# Designing a minibinder for a NosD beta helix protein

The target is the periplasmic copper-binding protein NosD beta helix domain-containing protein from Methanomicrobia.

Target sequence: MIGDTIIQASNPDDHVFEITADYMNITGFTVAGATGDEKAGIYLYSVEHCTISNNNASNNYYGICVAGSSSYCKIENNIVLNNLSAGISVK

Starting minibinder: RVRFPDPGEFEFADRYDLDTPSPAAIRVASLEVERDPERGILRVDLRIEALDADGRVLARYRYPAELPN

In silico complex, binder last:
Amino acid sequence: MIGDTIIQASNPDDHVFEITADYMNITGFTVAGATGDEKAGIYLYSVEHCTISNNNASNNYYGICVAGSSSYCKIENNIVLNNLSAGISVK
Amino acid sequence: RVRFPDPGEFEFADRYDLDTPSPAAIRVASLEVERDPERGILRVDLRIEALDADGRVLARYRYPAELPN
Repeated sequence: MIGDTIIQASNPDDHVFEITADYMNITGFTVAGATGDEKAGIYLYSVEHCTISNNNASNNYYGICVAGSSSYCKIENNIVLNNLSAGISVK
Repeated sequence: RVRFPDPGEFEFADRYDLDTPSPAAIRVASLEVERDPERGILRVDLRIEALDADGRVLARYRYPAELPN
């Protein structure tokens, strides 16, 4: 099911998931509480071949943020809801 | 709705103003992102489904974009 595992940021000035390695799979999480300026539920930075699927990225500043030179990632079937700035941000 | 906050940036806001009906959820069916440094271009292809409270698709949107880096 989408978002079955709930992860709440303990510090709103942190991303919930910060992904900086290739070939990572993030699936089945609800991520919330990353409400600091430009923080994300799921933050991808210069990664390739990562899979982000079946997550719920809600109640963050950005839901899912793709930054740097990220390519070849499978970002599919994710829910974004009630994010302060954007559900999707590509920087 | 889609925004272009700075050069080489693309954003999709999942919150709407008060004059626009809001779906219960937004499903990112797929997001494709490619930066081409030789051409100085960001390519984005975003496919969105607006969902009602029962999870039914109210609307589908596709946002293909090529933006200068």

Every structure and binding change here is a computed prediction, not a measurement.

## E11F, I26P and A50E

The binder's Glu11 hydrogen-bonds to target Tyr62 and rests on Ala86 and Ser89. Its Ile26 pairs backbones with target Val80, while Ala50 has no steady contact. The substitutions greatly weaken predicted binding, and no reliable pose emerges. Proline lacks a backbone NH, so it may break the strand pairing. Like any candidate that fails to improve, this one is dropped.

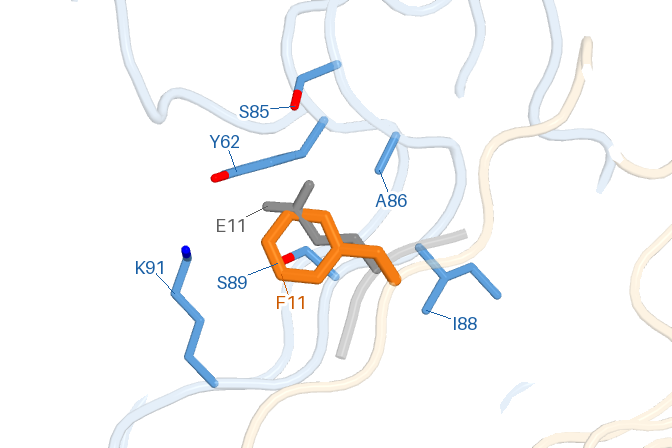
E11F near target Tyr62, Ala86 and Ser89, with the old side chain gray, the new one orange and target residues blue. In every panel, a dashed line is a polar contact in that particular model; the text counts only contacts that most of the models share.

## V2P, E38A and N69Q

None of these binder positions touches the target steadily. Should the substitutions be adopted, the target is expected to be held more tightly, so they form the new running best. The new residues make no steady contact either. Binder Leu31 picks up target Val90 while some polar contacts disappear, which leaves the gain largely unexplained.

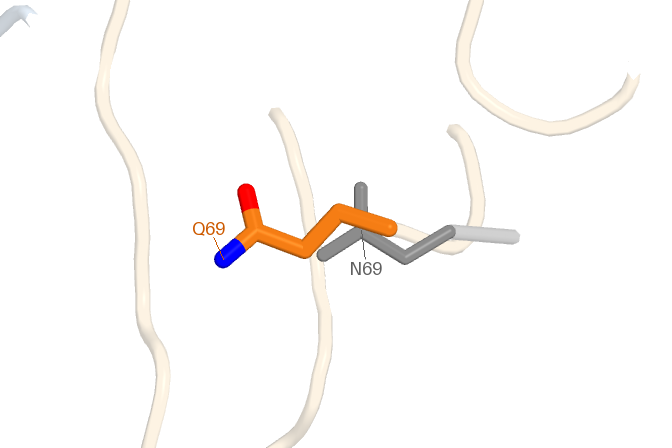
N69Q, with no target residue close enough to draw.

## F4P, A13D and T20V

The binder's Ala13 grazes target Ser85, Ala86 and Gly87; Phe4 and Thr20 have no steady partners. With these substitutions, the modelled target is engaged better than by the running best, and all three carry forward. Asp13 still only grazes, but binder Phe10 and Phe12 now pack against target Ile88, and Glu9 regains a salt bridge to target Lys91. The changed loops may seat the first strand better.

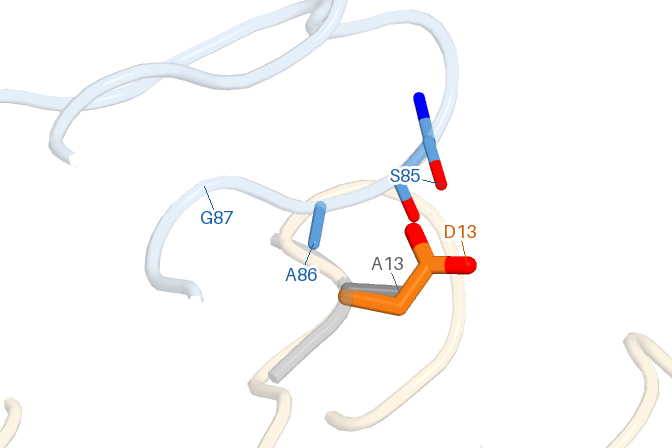
A13D beside target Ser85, Ala86 and Gly87.

## F10R, D13E and V28I

The binder's Phe10 covers target Ile88 and Val90, Asp13 skims the Ser85 loop, and Val28 lies against target Val80 and Ile88. With the substitutions in place, predicted binding stays about level, and the running best stands. Arg10 loses the packing but keeps its backbone bond to Val90, while Ile28 matches valine's contacts. New backbone pairing between binder Val33 and target Tyr72 may offset the loss.

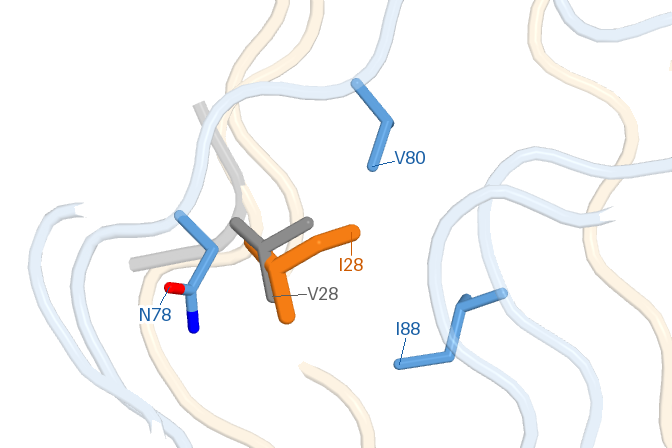
V28I among target Asn78, Val80 and Ile88.

## D14P, R15G and R27K

The binder's Asp14 hydrogen-bonds to the target backbone at Asn82, Asn83 and Gly87, and Arg15 does so at Asn83 and Leu84. Binder Arg27 leans on target Asn77 and Ile79. This variant's predicted grip is far looser than before. Lys27 keeps arginine's contacts, but Pro14 and Gly15 lose the hydrogen-bond network, the likely source of the damage.

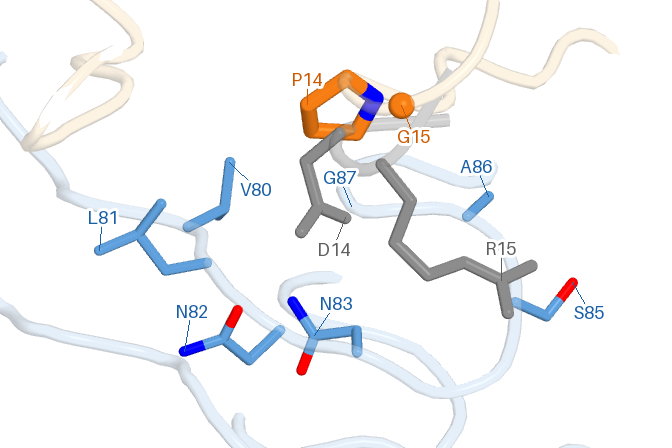
D14P and R15G beside the target stretch from Val80 to Gly87.

## D13R, V28I and L31V

Alongside binder Asp13 and Val28, this candidate changes Leu31, which packs against target Ile75, Ile88 and Val90. The combination weakens computed binding. Arg13 reaches target Ala86, but the shorter Val31 loses Val90, and both first-strand phenylalanines leave Ile88. Thinner hydrophobic packing is a plausible cause.

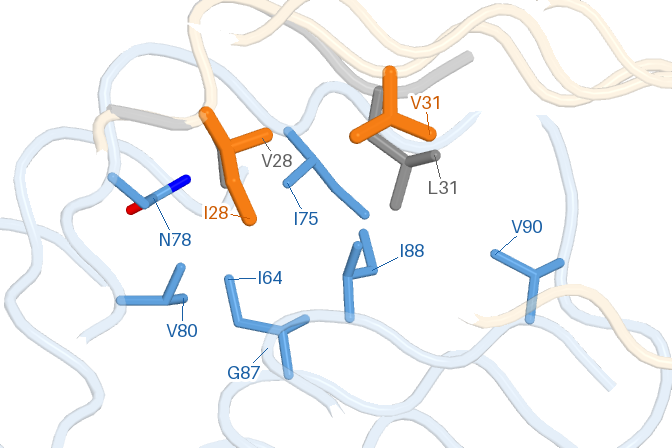
V28I and L31V near target Ile75, Val80, Ile88 and Val90.

## E9Y and D14H

The binder's Glu9 forms a salt bridge with target Lys91, and Asp14 bonds into the Asn83 loop. Should both substitutions be adopted, the model has the target held more weakly. Tyr9 touches Lys91 without pairing charges, and His14 keeps only packing on target Leu81. A ring probably cannot replace a small carboxylate that accepts hydrogen bonds from backbone NH groups.

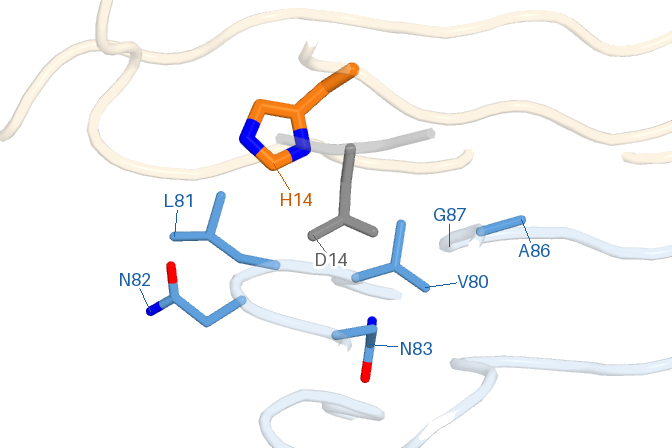
D14H near target Leu81, Asn82, Asn83 and Gly87.

## F10Y, D14E and L31K

Binder Phe10 and Leu31 share target Ile88 and Val90, while Asp14 holds the neighboring loop. With these substitutions, the target is predicted to be engaged far worse than by the running best. No dependable pose is found. Lys31 would put a charge on a hydrophobic patch, and Glu14 may be too long for aspartate's site.

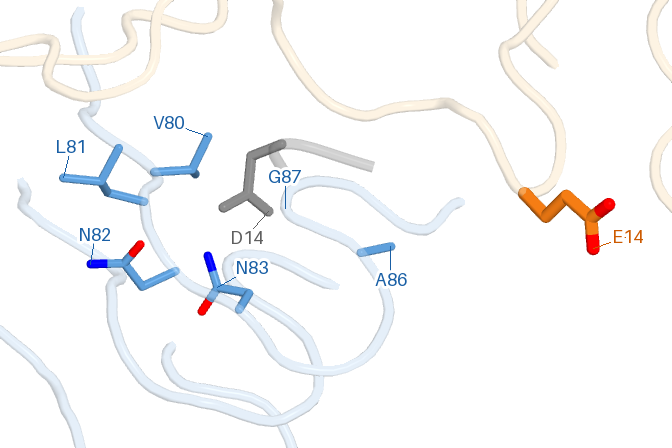
D14E laid onto the earlier design's pose, near target Asn82, Asn83 and Gly87.

## F10Y and R35K

The binder's Phe10 sits on target Ile88 and Val90. Its Arg35 touches target Ser69 and hydrogen-bonds to the backbone of Ser70 and Lys91. With both substitutions in place, modelled binding falls. Tyr10 loses Ile88, and Lys35 trades arginine's bonds for a salt bridge to target Glu48 and a bond to Tyr72. Arginine's broad tip may suit the original backbone oxygens better.

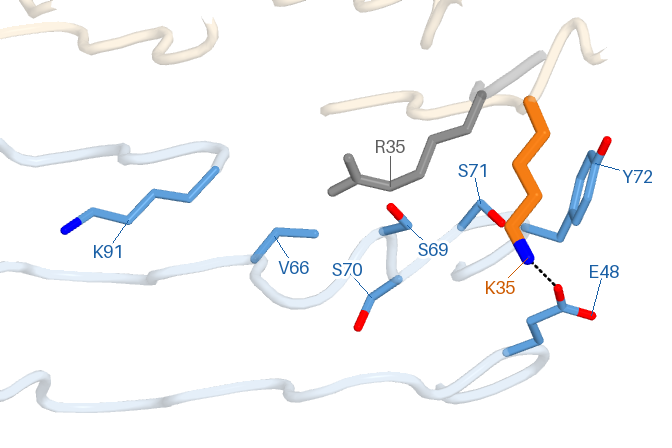
R35K near target Glu48, Ser69, Ser70, Tyr72 and Lys91.

## F10Y, E34L and R35Y

Binder Phe10 and Arg35 change again, now with Glu34, which has no steady partner. The variant's computed grip is looser than before. Leu34 gains target Tyr72 and Tyr35 bonds to Ser71, but the bonds to Ser70 and Lys91 vanish, and Tyr10 again misses Ile88. The new contacts apparently do not repay those losses.

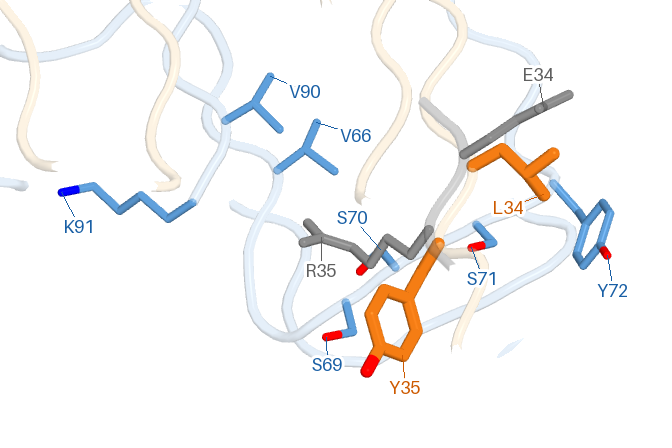
R35Y and E34L near target Ser69, Ser70, Ser71 and Tyr72.

## R15W, V28H and R35L

The binder's Arg15 and Arg35 both bond to target backbone, and Val28 nestles against target Val80 and Ile88. These substitutions sharply weaken predicted binding and leave no trustworthy pose. Removing both arginines and placing a polar ring among hydrophobic side chains could each contribute.

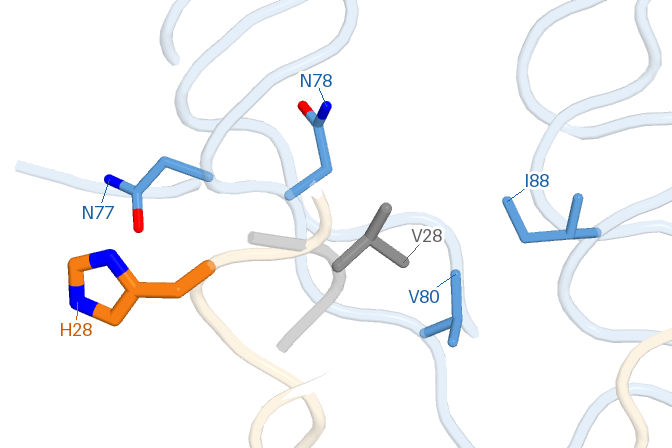
V28H laid onto the earlier design's pose, near target Asn77, Val80 and Ile88.

## E11R, R15P and V28I

Binder Glu11 rests on target Ala86 and Ser89, Arg15 holds Asn83 and Leu84, and Val28 touches Val80 and Ile88. Should these substitutions be adopted, a weaker hold is expected. Arg11 bonds to target Ser85 and Ile28 adds packing on Asn78, but Pro15 loses contact. Binder Asp14 also loses part of its hold, so a loosened loop may outweigh the gains.

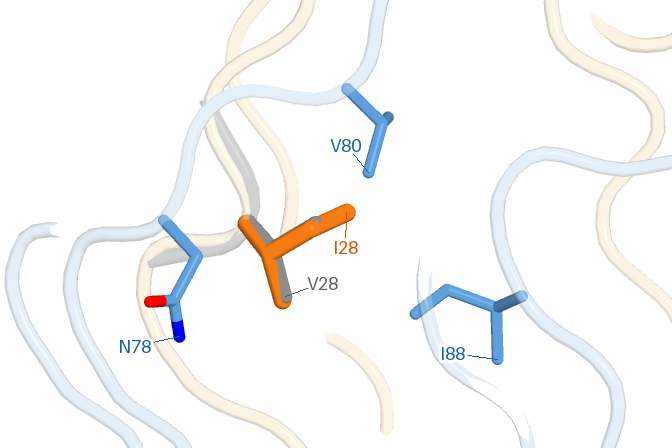
V28I beside target Asn78, Val80 and Ile88.

## F10A, E11F and F12W

These binder residues run along the target strand from Gly87 to Val90, with both phenylalanines on Ile88. With the substitutions, the modelled target is engaged worse than by the running best. Backbone pairing survives and Trp12 reaches Val90, but Ala10 loses its packing and binder Asp14 sheds hydrogen bonds. The redistributed bulk may shift the adjoining loop.

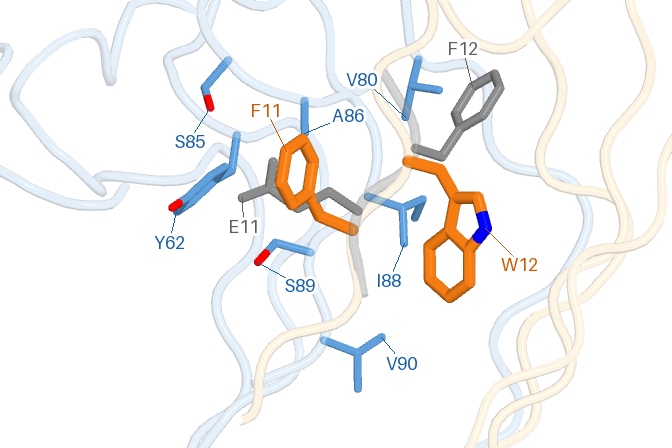
E11F and F12W near target Ala86, Ile88, Ser89 and Val90.

## E11Q, V28L and E34K

The binder's Glu11 touches target Ala86 and Ser89, Val28 touches Val80 and Ile88, and Glu34 has no steady contact. With these substitutions in place, predicted binding falls steeply. The new residues keep the same partners, though binder Ile26 loses target Leu81 and binder Leu46 loses Ile88. The contacts hardly explain so large a drop.

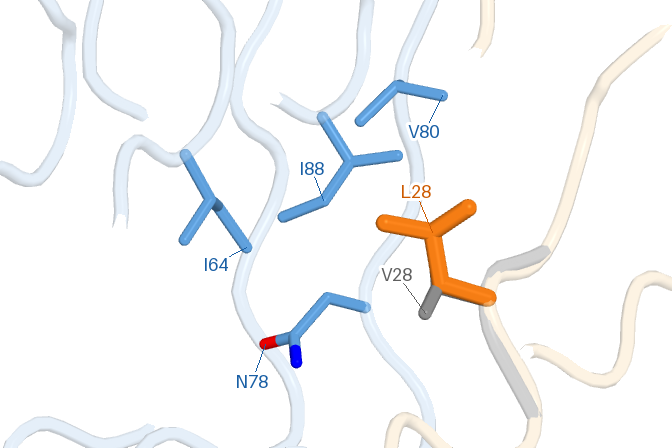
V28L near target Asn78, Val80 and Ile88.

## D14I, A25V and R35L

Binder Asp14 and Arg35 hydrogen-bond to opposite ends of the site, while Ala25 touches target Ile79. This variant's modelled grip is much looser than before. Val25 keeps its contact, but Ile14 retains only target Leu81, Leu35 merely brushes the surface, and binder Arg15 lets go too. Hydrophobic side chains seem poor replacements where target backbone needs polar partners.

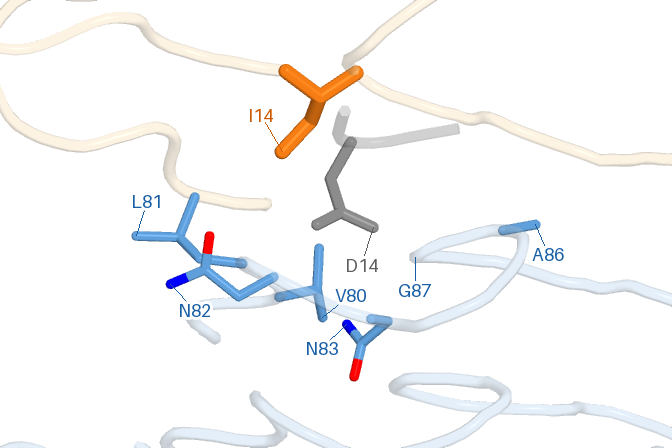
D14I near target Leu81, Asn82, Asn83 and Gly87.

## E9P, F10R and V33A

The binder's Glu9 pairs with target Lys91, and Phe10 and Val33 both pack against target Val90. The substitutions greatly weaken computed binding. Pro9 loses contact, while Arg10 and Ala33 make only backbone bonds. Since an earlier candidate tolerated Arg10, the cost may come from the other substitutions or from uncovering Val90 on both sides.

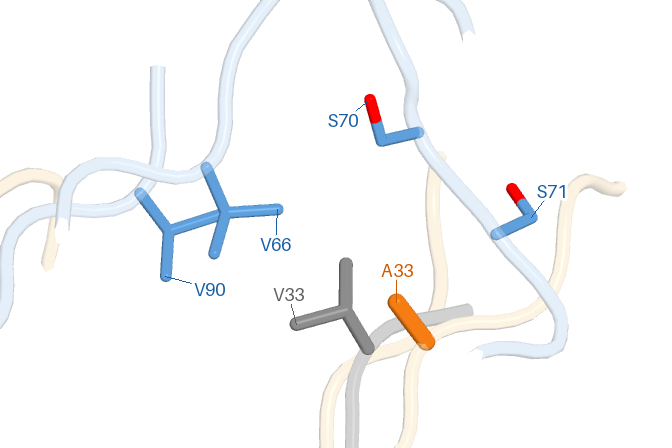
V33A near target Val66, Ser71 and Val90.

## P4F, R15A and A24P

Binder Pro4 has no steady contact, Arg15 holds target Asn83 and Leu84, and Ala24 grazes Leu81. Should these substitutions be adopted, the target is predicted to be held more weakly. Ala15 loses its partners. With Phe4 restored, the first strand's Ile88 packing and Lys91 salt bridge also disappear, hinting that Pro4 helps indirectly, though no candidate tests it alone.

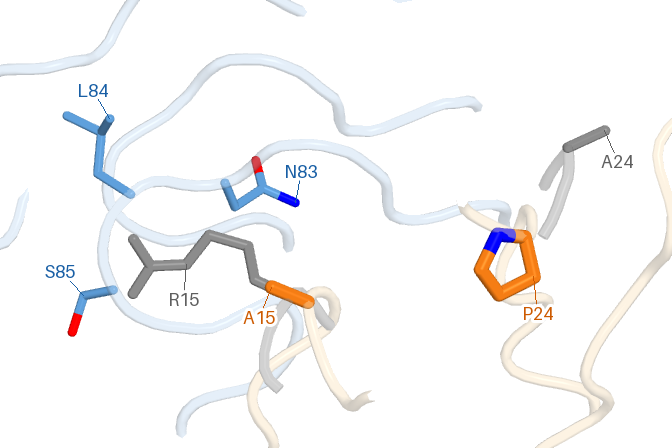
R15A and A24P, shown with target Asn83, Leu84 and Ser85.

## E11D, I26Y and L31K

The binder's Glu11 lies on target Ala86 and Ser89, Ile26 on Val80 and Leu81, and Leu31 on Ile75, Ile88 and Val90. With these substitutions, the computed target engagement is far worse than the running best's. As with the previous Lys31 candidate, no credible pose appears. Burying that charge is a likely problem, and Tyr26 may add crowding.

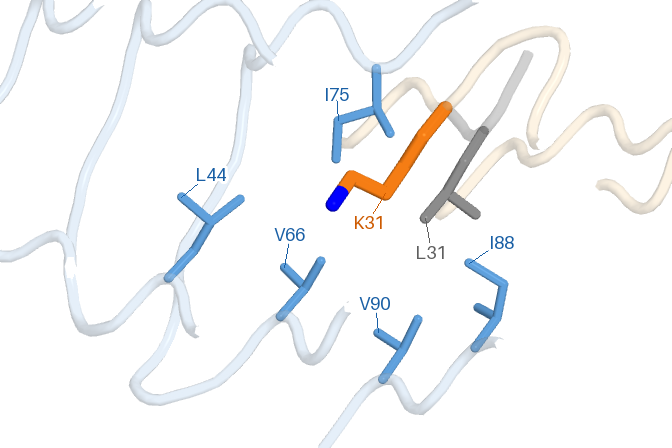
L31K laid onto the earlier design's pose, near target Ile75, Ile88 and Val90.

## P2I and A29P

Binder Pro2 has no steady contact, and Ala29 shares a backbone bond with target Asn77. With both substitutions in place, predicted binding rises, making this the running best. Ile2 packs against target Tyr61, Leu84 and Ser85 and bonds to Ser85, while binder Arg3 forms salt bridges with target Asp37 and Glu38. Pro29 keeps the Asn77 bond. The attached N-terminus probably helps, though proline may also stiffen its loop.

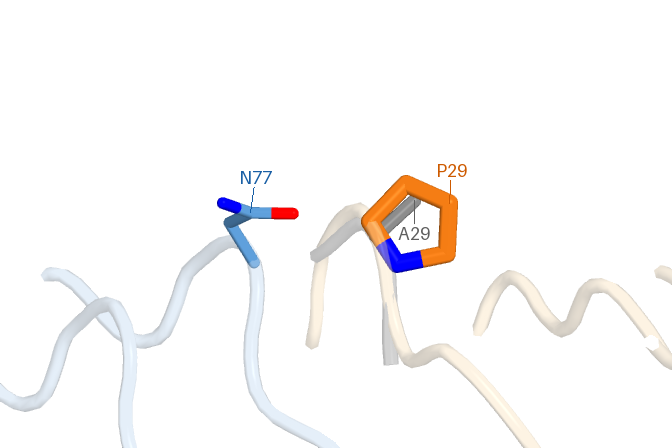
A29P beside target Asn77.

## The resulting design

That last candidate is the overall best, with a confident modelled interface and far better predicted binding than the start. It carries V2I, F4P, A13D, T20V, A29P, E38A and N69Q.

Final sequence: RIRPPDPGEFEFDDRYDLDVPSPAAIRVPSLEVERDPARGILRVDLRIEALDADGRVLARYRYPAELPQ

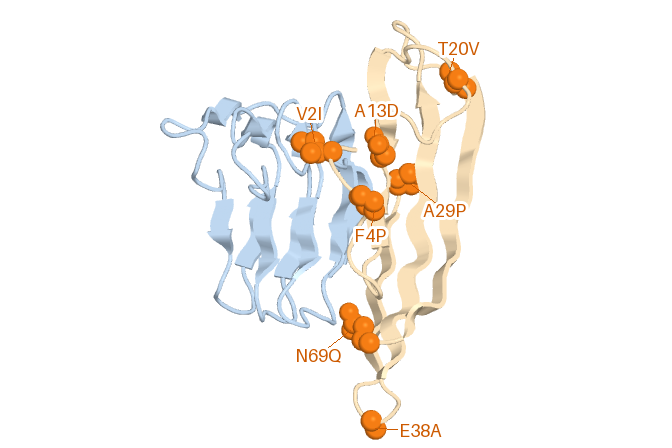
The final complex, with the target pale blue, the binder pale orange and side chains that differ from the start as orange spheres.

## What this target wants

The predictions favor backbone pairing with the target's strands through binder positions 10, 12, 26, 28 and 31, backed by hydrophobic side chains. Phe10, Phe12, Ile26, Val28, Leu31 and Val33 cover the patch formed by target Ile75, Val80, Ile88 and Val90. Position 10 shows some tolerance, and position 28 can accommodate isoleucine.

Around that patch, the model prefers specific polar partners: binder Asp14 and Arg15 for the target's Asn83 loop, Arg35 for the backbone of Ser70 and Lys91, and Glu9 for Lys91's charge. Every candidate replacing one of these fares worse, always alongside other substitutions. At the N-terminus, the favored design puts hydrophobic Ile2 against target Tyr61 and Leu84, and positive Arg3 against Asp37 and Glu38.

The predictions argue against a charge at binder position 31, proline in the paired strand at 26, and trading the loop-binding hydrogen bonds for hydrophobic bulk.